Target: an acetyltransferase of the GNAT family from Halobacillus, possibly one domain of the full protein.
Target sequence: MNLFKISPAKLHVADSILRLQFLSYQVEAAIVGFPDLPPCEDTVTSIMESGETFIGAYIGADLVGAISYKIEDNYIDIYRLMVHPEHFRKGIGQSLLRNVIGTYPSKHSYVFTGSENTPAINLYTSHGFHPTHEKEVTPGMFLTRLERSTSEAN
Starting binder sequence: MTALEKIKDPELRRRVREALEYILRVALQGMDGPTKPEPPSEFNFGLSRSELHRIMEELVEENPEEYKGVDLRDAEAIMNFLMFQ

A model of the two together, with the target as the first chain:
């Protein structure tokens, strides 16, 4: 598996991201109890215009994972973390997360995920993230913010 | 012209406004606030993340006292979770 910074401004890249996102969302929707949740509103154009930075994980020519983020002041704002369902438990999500936080060792980071997405919460907490707050966003459905502070004792 | 006003279909414009006002209120107060908002019937409108985010910003600017103290970062995360994840 190889990690690359990929440009969502290129049509074929945005298309591959959208396809990966669709597959990843079906699994996430089942985890959080909304298996009939409609497909995301993203389009190829919306990904091209997102303003997010993407790191893609590849096996050969196949995009099998991606992480996206924005940099704001002293924070990495993680927007997306997607793994192809056929490639679960291969350390793809971990590799993507480590790549991003390791690229910016002096920056804090935060992420939001569904509170019932235990695999994602475990991944973040095993990398120094901790929950800071939770909100009920629709009846019975909760979103958790997790934050990671940099180590200053260098 | 606001990003919401660029939506030509009045019914679509109303549904988008309703959904984003819901998200802003949940971001501000959660479901346990003094005014418990009613979830809209749908969250799919065929609009981009950037278009929807701009509309949320404009809604806050339009009624700043209603949304005083709202964290737009939380609102964006809720939008992404309900509409794009």
């Amino acid at each position: 598996m190889n990690l690359f910074k990929i440009s969502p401004a290129k049509l074929h890249v945005a298309d591959s991201i959208l396809r990966l996102q669709f597959l990843s969302y079906q699994v996430e929707a089942a985890i959080v109890g909304f298996p009939d949740l409609p497909p995301c509103e993203d389009t190829v154009t919306s990904i091209m215009e997102s303003g997010e930075t993407f790191i893609g994980a590849y096996i050969g020519a196949d995009l099998v994972g991606a992480i996206s983020y924005k940099i704001e002041d002293n924070y990495i704002d993680i927007y997306r973390l997607m793994v192809h369902p056929e490639h679960f438990r291969k350390g793809i999500g971990q590799s993507l997360l480590r790549n991003v936080i390791g690229t910016y060792p002096s920056k804090h980071s935060y992420v939001f995920t569904g509170s019932e997405n235990t695999p994602a919460i475990n991944l973040y907490t095993s990398h120094g993230f901790h929950p800071t707050h939770e909100k009920e966003v629709t009846p019975g459905m909760f979103l958790t913010r997790l934050e990671r502070s940099t180590s200053e004792a260098n | 012209m606001t990003a919401l006003e660029k939506i030509k279909d009045p019914e679509l414009r109303r549904r988008v406004r309703e959904a984003l006002e819901y998200i802003l209120r949940v971001a501000l107060q959660g479901m346990d606030g003094p005014t418990k908002p009613e979830p809209p019937s749908e969250f799919n409108f065929g609009l981009s993340r950037s278009e929807l985010h701009r509309i949320m910003e404009e809604l806050v600017e339009e009624n700043p006292e209603e949304y005083k103290g709202v964290d737009l970062r939380d609102a964006e995360a809720i939008m992404n979770f309900l509409m794009f994840q």
Every structure and every binding effect described here was computed, and none was measured.

Trial 1 made one substitution, His53→Lys in the binder's helix 2. It was predicted to bind more tightly than the starting design, so it became the incumbent, the best design so far and the basis for the next trial. The contacts do not explain the gain. His53 had no steady contact with the target, and Lys53 merely came near the target's Lys70, a like charge that would be expected to repel slightly.

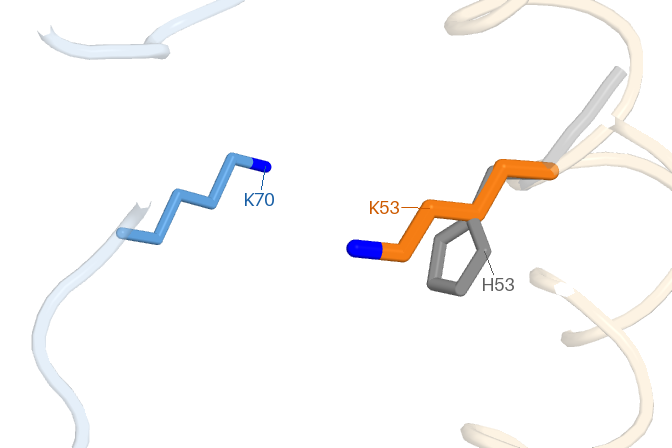
Binder substitution His53→Lys near target Lys70, with the old side chain in gray, the new one in orange and the target in blue. The close-ups each come from a single predicted structure, whose polar contacts are dashed; the discussion ignores those that don't recur across predictions.

Trial 2 combined Thr35→Ser in a loop, Asp74→Glu in helix 3 and Gln85→Pro at the C-terminal end. The trio scored above the incumbent and replaced it. Residue 35 touched nothing on the target before or after. Glu74 kept Asp74's packing on target Phe112 and its hydrogen bond to His133, but its salt bridge moved from Arg145 to Lys135, perhaps because the side chain is longer. Pro85 still packed on Tyr25 and added Phe34. The gain belongs to the three together.

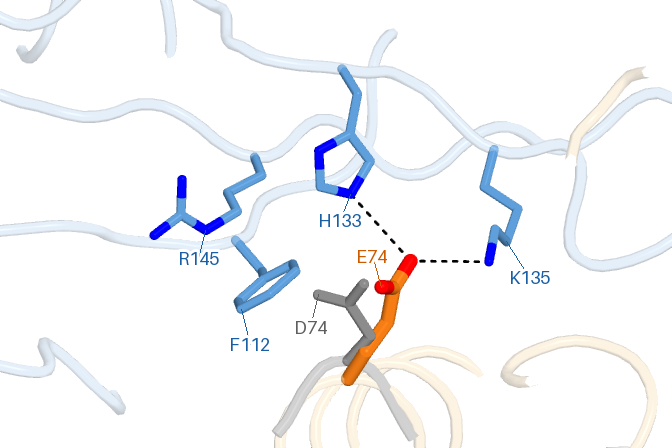
Binder substitution Asp74→Glu, with target residues Phe112, His133, Lys135 and Arg145.

Trial 3 paired Arg73→Met in helix 3 with Pro85→Ser. The modelled interface deteriorated, and the incumbent stayed. Arg73 had packed on target Asp77, Tyr79 and Phe112 and formed a salt bridge with Asp77; Met73 packed only on Tyr110. Ser85 kept Tyr25 but lost Phe34. A new salt bridge between binder Asp71 and target Arg145 did not make up the difference. Losing the positive charge opposite Asp77 is a plausible cause, though the pair cannot separate it from the change at 85.

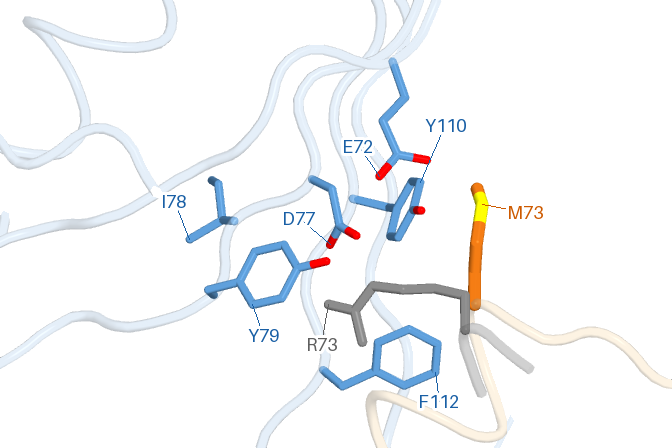
Binder substitution Arg73→Met, with target residues Glu72, Asp77, Ile78, Tyr79, Tyr110 and Phe112.

Trial 4 tested Pro39→Val in a loop together with Ile78→Val in helix 3. Predicted affinity was essentially unchanged, so the incumbent was kept. Val39 still packed on target Pro139, and Val78 still packed on Val137. Each substitution exchanged one nonpolar side chain for another, which probably explains why so little changed. Farther off, Phe45 gained a backbone hydrogen bond to Glu41, while Val26 lost its contacts with Lys135 and Phe43 its packing on Thr138.

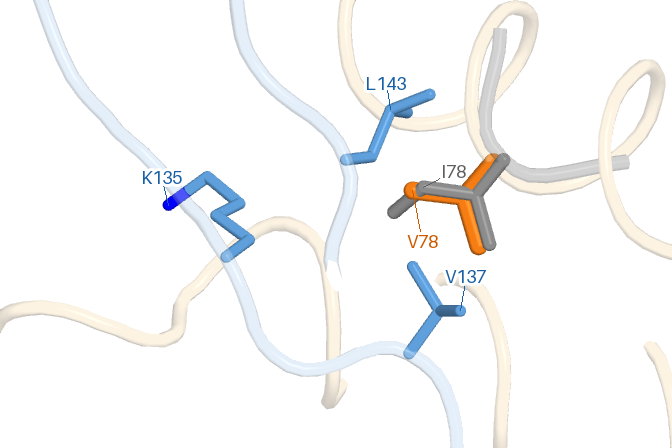
Binder substitution Ile78→Val, with target residues Lys135, Val137 and Leu143.

Trial 5 brought in Lys53→Asp, Glu74→Phe and Pro85→Phe. This version was predicted to bind more weakly and was set aside. Asp53 had no steady target contact. Phe74 packed on Phe112, Lys135 and Leu143 but gave up the hydrogen bond to His133 and the salt bridge with Lys135. Phe85 left Tyr25 for Glu28, Ala29 and Val32 while keeping Phe34. Backbone hydrogen bonds from binder Val26 and Gln29 to Lys135 also vanished. Lost polar contacts around Lys135 may have outweighed the added nonpolar ones, but no single substitution can be blamed.

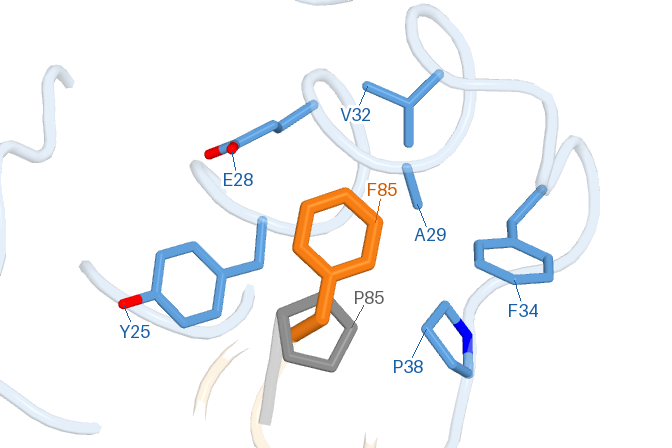
Binder substitution Pro85→Phe, with target residues Tyr25, Glu28, Ala29, Val32, Phe34 and Pro38.

Trial 6 joined Thr2→Ser, near the N-terminus, to Gly46→Pro, in the loop before helix 2. The pair was expected to enhance affinity and became the new incumbent. Ser2, like Thr2, touched nothing on the target, and Pro46 lost even Gly46's slight contact with Glu41. The new contacts were nearby: binder Asn44 and Pro85 packed on Pro39, and the backbones of Met83 and target Cys40 hydrogen-bonded. Arg49 lost its packing on Asp42. Proline is stiffer than glycine, so a better-held loop is one possible reading.

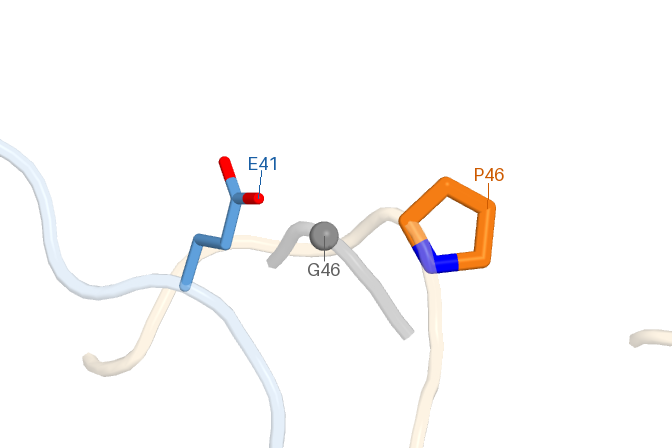
Binder substitution Gly46→Pro, with target residue Glu41.

Trial 7 changed Glu42→Asp in a loop, and Glu76→Asp and Leu82→Phe in helix 3. Predicted binding became much weaker, and the incumbent remained. Asp76, one carbon shorter than Glu76, lost the hydrogen bond to target Tyr79 and nearly all its packing there. Phe82 still packed on Val137 and Thr138, as Leu82 had, but Tyr22 and Phe43 came away from Thr138 and Pro39 from Pro139. The bulkier ring may have disturbed its neighbors; the trio does not show how much each change cost.

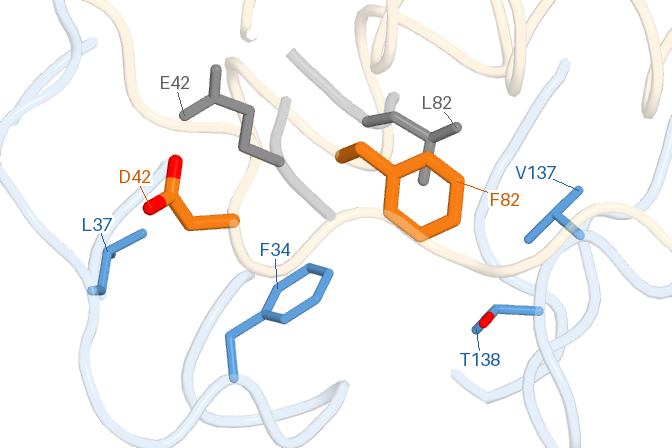
Binder substitutions Leu82→Phe and Glu42→Asp, with target residues Phe34, Leu37, Val137 and Thr138.

Trial 8 put together Lys36→Arg in a loop, Glu74→Asp and Pro85→Met. It scored below the incumbent and was not carried forward. Arg36 kept the salt bridge with target Glu136 and added packing. Asp74 kept its hydrogen bond to His133, but its salt bridge switched from Lys135 to Arg145, and packing on Phe112 and Lys135 disappeared. Met85 held Tyr25 but not Pro39. The shorter acid at 74 may reach less of the surface, yet the loss is shared among three substitutions.

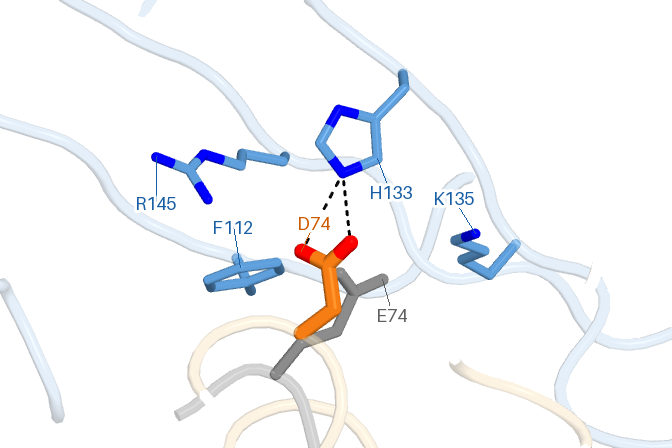
Binder substitution Glu74→Asp, with target residues Phe112, His133, Lys135 and Arg145.

Trial 9 made Pro85→Trp alone. The prediction barely moved, and the incumbent was kept. The contacts, by contrast, changed a good deal: Pro85 had packed on target Tyr25 and Pro39, whereas Trp85 packed on Ala29, Phe34, Leu37, Pro38 and Pro39, and binder Phe81 gained Phe34. A large aromatic side chain found more nonpolar partners here without any predicted benefit, and the contacts do not say why.

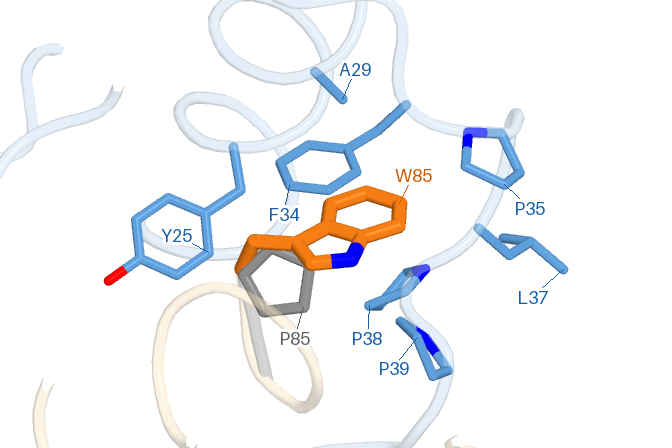
Binder substitution Pro85→Trp, with target residues Tyr25, Ala29, Phe34, Pro35, Leu37, Pro38 and Pro39.

Trial 10 combined Pro37→Leu in a loop with Glu74→Leu in helix 3. The modelled interface improved, and this design took over as the incumbent. Residue 37 had no steady target contact in either form. Leu74 kept the packing on Phe112 but gave up the hydrogen bond to His133 and the salt bridge with Lys135. Elsewhere, Gln29 gained a hydrogen bond to Lys135, Met31 packed on His133 and Phe45 on Cys40, while Val26 and Ala27 lost backbone hydrogen bonds to Lys135. A nonpolar side chain plausibly suits Phe112, but Phe74 also packed there in a weaker trio, so that cannot be the whole story.

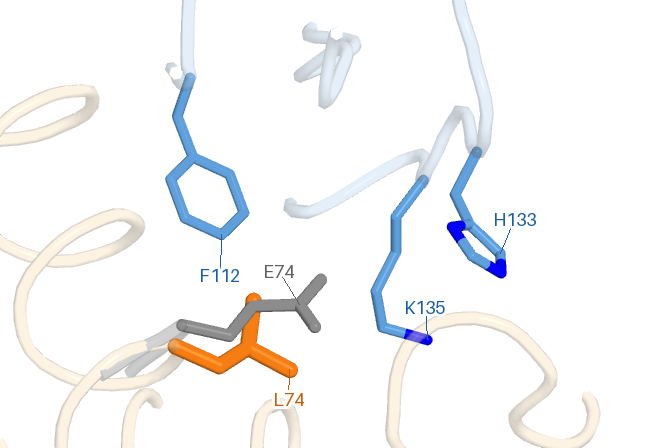
Binder substitution Glu74→Leu, with target residues Phe112, His133 and Lys135.

Trial 11 tried Asp32→His by itself, in the loop after helix 1. It was expected to reduce affinity, and the incumbent stood. Asp32 had only grazed target His133, and His32 only grazed Lys135, so the direct contacts explain little. Asn44 gained contacts with Pro38, but Phe45 and Leu52 lost their packing on Cys40, and Pro85 lost Phe34. Removing a negative charge close to Lys135 may have contributed.

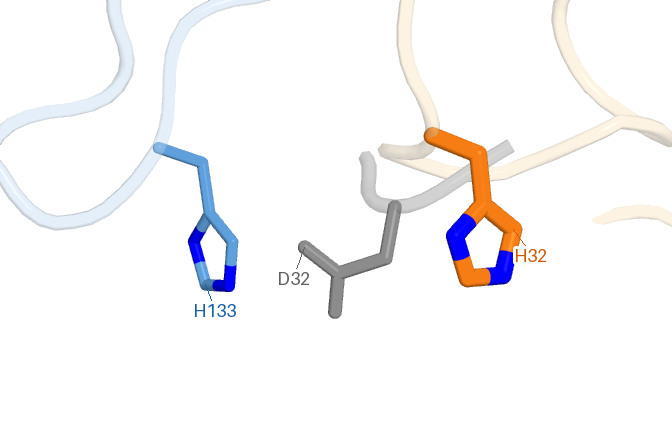
Binder substitution Asp32→His, with target residue His133.

Trial 12 paired Met31→Tyr, in the same loop, with Phe84→Arg at the C-terminal end. Weaker binding was predicted, and the pair was dropped. Tyr31 packed on target Phe112 and His133, whereas Met31 had packed on His133, Glu134 and Lys135. Arg84 formed a salt bridge with Glu28 and packed on Tyr25, but Phe84's packing on Cys40, Glu41 and Asp42 was gone. The new charge pair probably did not repay the lost nonpolar packing, although Tyr31 may share the blame.

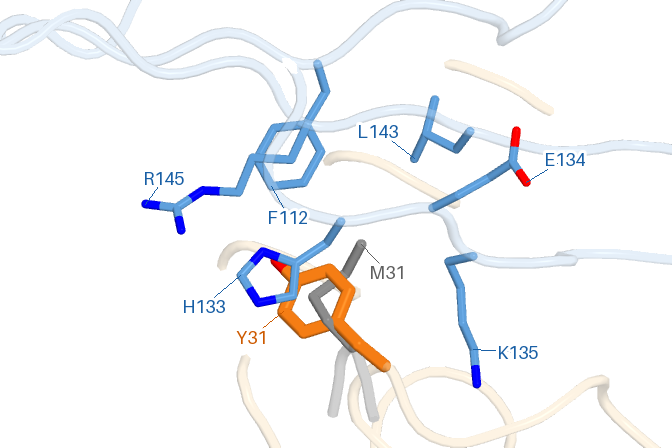
Binder substitution Met31→Tyr, with target residues Phe112, His133, Glu134, Lys135, Leu143 and Arg145.

Trial 13 made only Phe84→Ser. Predicted affinity fell sharply, and the incumbent stayed in place. Phe84 had packed on target Cys40, Glu41 and Asp42; Ser84 kept only a slight contact with Cys40. The damage spread to neighbors, as Asn44 lost Pro39 and both Phe45 and Leu52 lost Cys40. Serine is small and polar, so it likely could not fill the space that the aromatic ring had occupied.

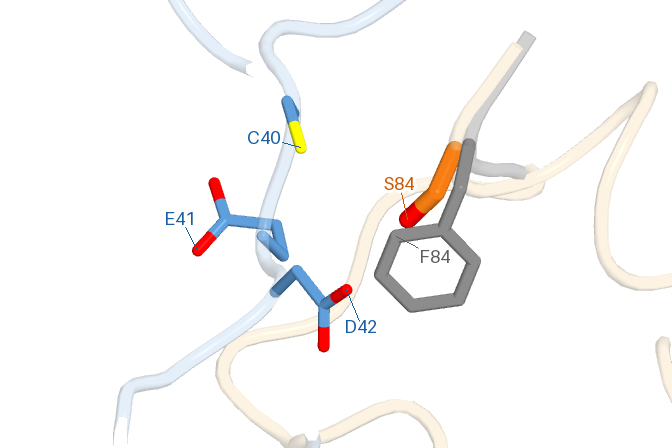
Binder substitution Phe84→Ser, with target residues Cys40, Glu41 and Asp42.

Trial 14 replaced one residue, Met83→Glu, at the end of helix 3. The design was predicted to bind far more weakly than the incumbent, which was retained. Met83 had packed on target Cys40 and shared a backbone-to-backbone hydrogen bond with it. Glu83 had neither, with only slight contacts to Tyr25 and Glu41. Asn44, Phe45 and Ser48 lost packing too, while Met31 gained Phe112 and Phe84 gained Tyr25. A negative charge near the target's Glu41 is a likely part of the problem.

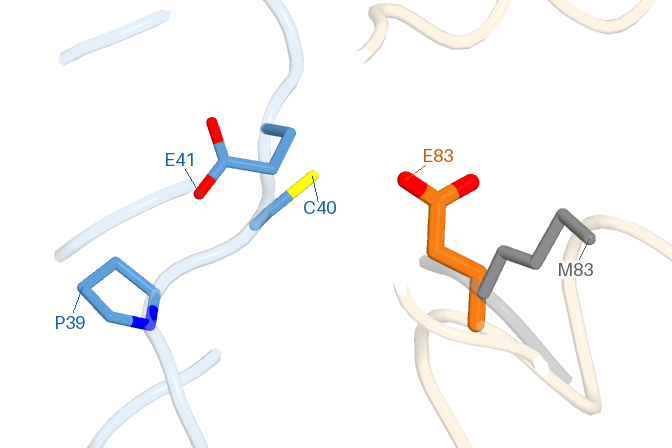
Binder substitution Met83→Glu, with target residues Pro39, Cys40 and Glu41.

Trial 15 introduced Leu47→Phe in a loop, Arg49→Met in helix 2 and Leu82→Gln in helix 3. The modelled interface deteriorated badly, leaving the incumbent unchanged. Arg49 had made a salt bridge with target Asp42, a backbone hydrogen bond to it, and packing on Asp42 and Arg80; Met49 only brushed Asp42 and Ser46. Gln82 formed a hydrogen bond to Thr138 but lost Leu82's packing on Val137, Thr138 and Met141. Phe47 had no steady contact. The lost charge pair and the lost nonpolar packing are both plausible causes.

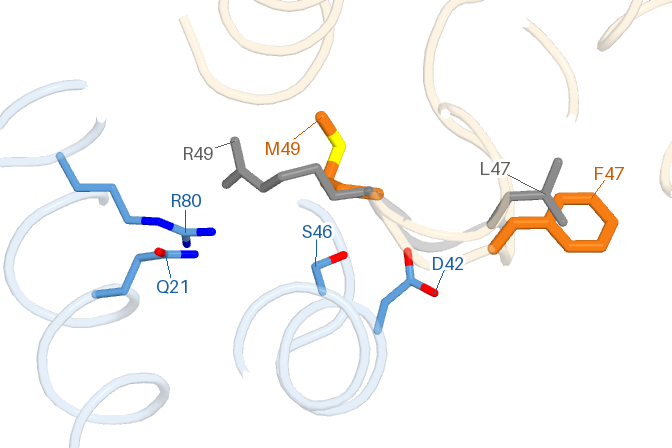
Binder substitutions Arg49→Met and Leu47→Phe, with target residues Gln21, Asp42, Ser46 and Arg80.

Trial 16 returned to Arg73→Met, this time alone. It scored far below the incumbent and was rejected. Arg73 had formed a salt bridge with target Asp77, a hydrogen bond to Tyr79, and packing on Asp77, Tyr79 and Phe112. Met73 kept only the packing on Asp77. Met31 and Asn44 picked up contacts elsewhere, without rescuing the prediction. Methionine has no charge to pair with Asp77, which probably accounts for much of the loss.

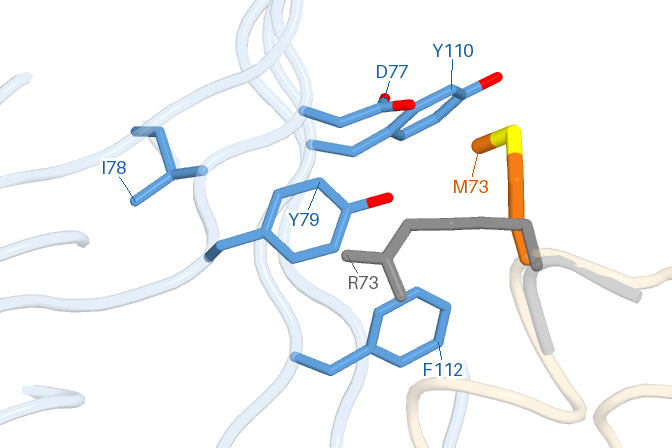
Binder substitution Arg73→Met, with target residues Asp77, Ile78, Tyr79, Tyr110 and Phe112.

Trial 17 coupled Tyr22→Asn in helix 1 with Phe84→Lys. A large drop in affinity was predicted, and the incumbent held. The side chain of Tyr22 had hydrogen-bonded to the backbone of target Val137 and packed on Thr138; Asn22 had no steady contact at all. Lys84 packed on Tyr25 instead of Cys40, Glu41 and Asp42. Gln29 also lost its hydrogen bond to Lys135. Asparagine is smaller than tyrosine and may simply fall short, but the two losses cannot be weighed separately.

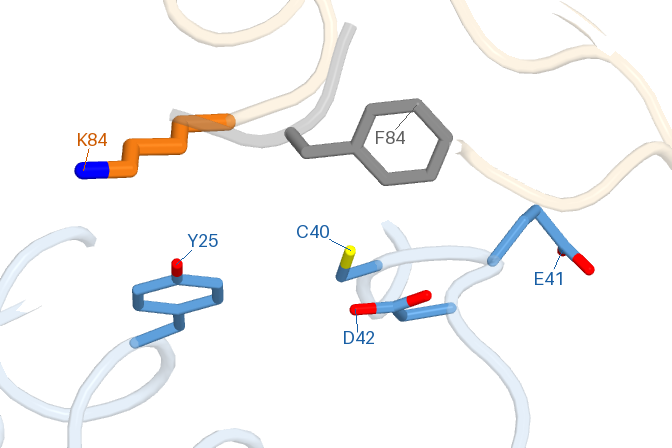
Binder substitution Phe84→Lys, with target residues Tyr25, Cys40, Glu41 and Asp42.

Trial 18 grouped Asn44→Ser in a loop with Leu82→Tyr and Met83→Ser in helix 3. Much weaker binding was predicted, so nothing was carried forward. Ser44 packed on target Pro38 rather than Pro39. Tyr82 hydrogen-bonded to the backbone of Val137 and kept Thr138, but lost packing on Val137 and Met141. Ser83 still packed on Cys40 without the backbone hydrogen bond. Less nonpolar contact at 82 and 83 is a reasonable suspect, with the shares unknown.

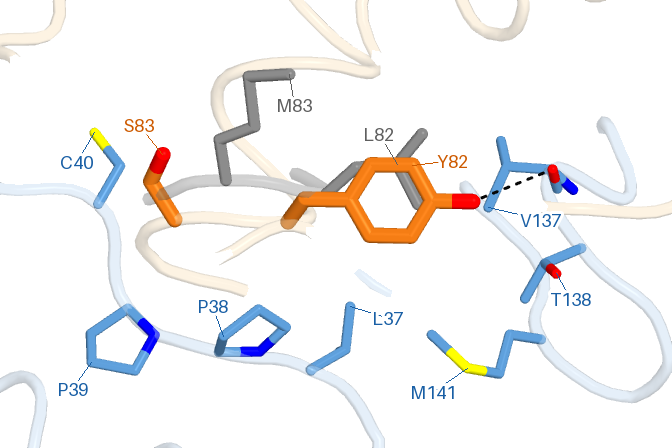
Binder substitutions Leu82→Tyr and Met83→Ser, with target residues Leu37, Pro38, Pro39, Cys40, Val137, Thr138 and Met141.

Trial 19 made Pro85→Asp alone. It was predicted to bind about as well as the incumbent, which therefore stayed. Pro85's packing on target Tyr25, Phe34 and Pro39 was lost. In its place, the backbone of Asp85 hydrogen-bonded to Tyr25, while its negative charge sat close to Glu28. The new hydrogen bond may have offset the lost packing.

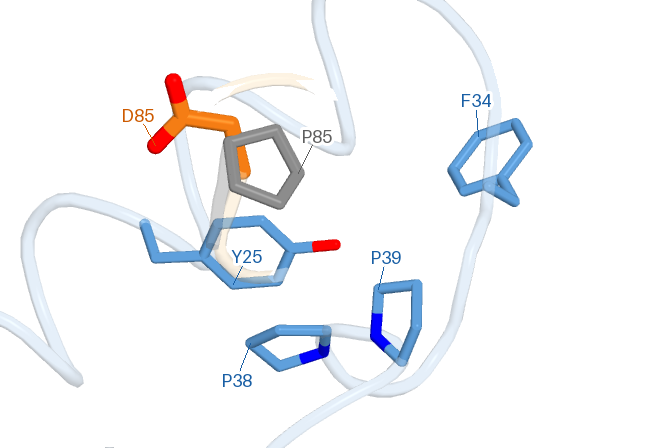
Binder substitution Pro85→Asp, with target residues Tyr25, Phe34, Pro38 and Pro39.

The best design was the one from trial 10, predicted to bind far more tightly than the starting design. It carried Thr2→Ser, Thr35→Ser, Pro37→Leu, Gly46→Pro, His53→Lys, Asp74→Leu and Gln85→Pro.
Best binder sequence: MSALEKIKDPELRRRVREALEYILRVALQGMDGPSKLEPPSEFNFPLSRSELKRIMEELVEENPEEYKGVDLRLAEAIMNFLMFP

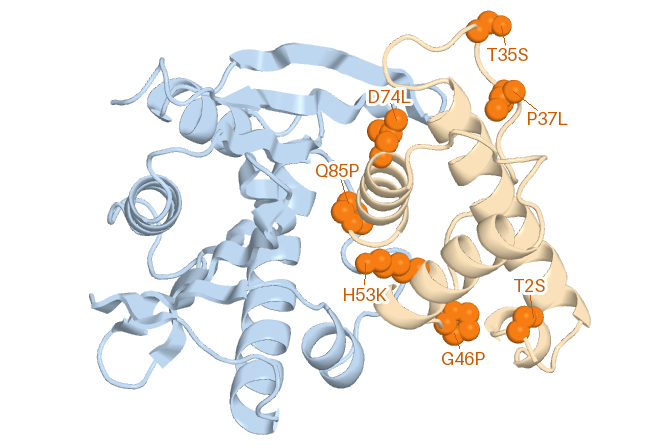
The whole final complex, with the target in pale blue, the binder in pale orange and the side chains that differ from the start as orange spheres.

The predictions favor a binder that meets this target with nonpolar side chains at the end of helix 3 and well-placed charges beside them. The clearest evidence comes from substitutions made alone. Position 73 needs a positive charge for Asp77, and Arg also reached Tyr79. Position 83 favors Met against Cys40, not an acid. Position 84 favors Phe over Cys40, Glu41 and Asp42; Ser failed there alone, and Arg and Lys appeared only in weaker pairs.

Other lessons are less certain because edits came together. Leu82 is best left nonpolar and no bulkier, since Phe, Gln and Tyr all appeared in much weaker combinations. Keeping Arg49 for Asp42, Tyr22 for Val137 and Thr138, and Glu76 for Tyr79 is also favored. Leu74, against Phe112, and Pro46 arrived in improved pairs. His53→Lys helped by itself, for reasons the contacts leave open.

Some positions are forgiving. At 85, Pro, Trp and Asp were predicted to be nearly equal, and Val did no evident harm at 39 and 78. What the predictions advise against is removing the charge at 73, placing small or polar side chains at 84, putting an acid at 83, or replacing Asp32 with His. They also caution against counting contacts: Trp85 gained several and was predicted to be no better.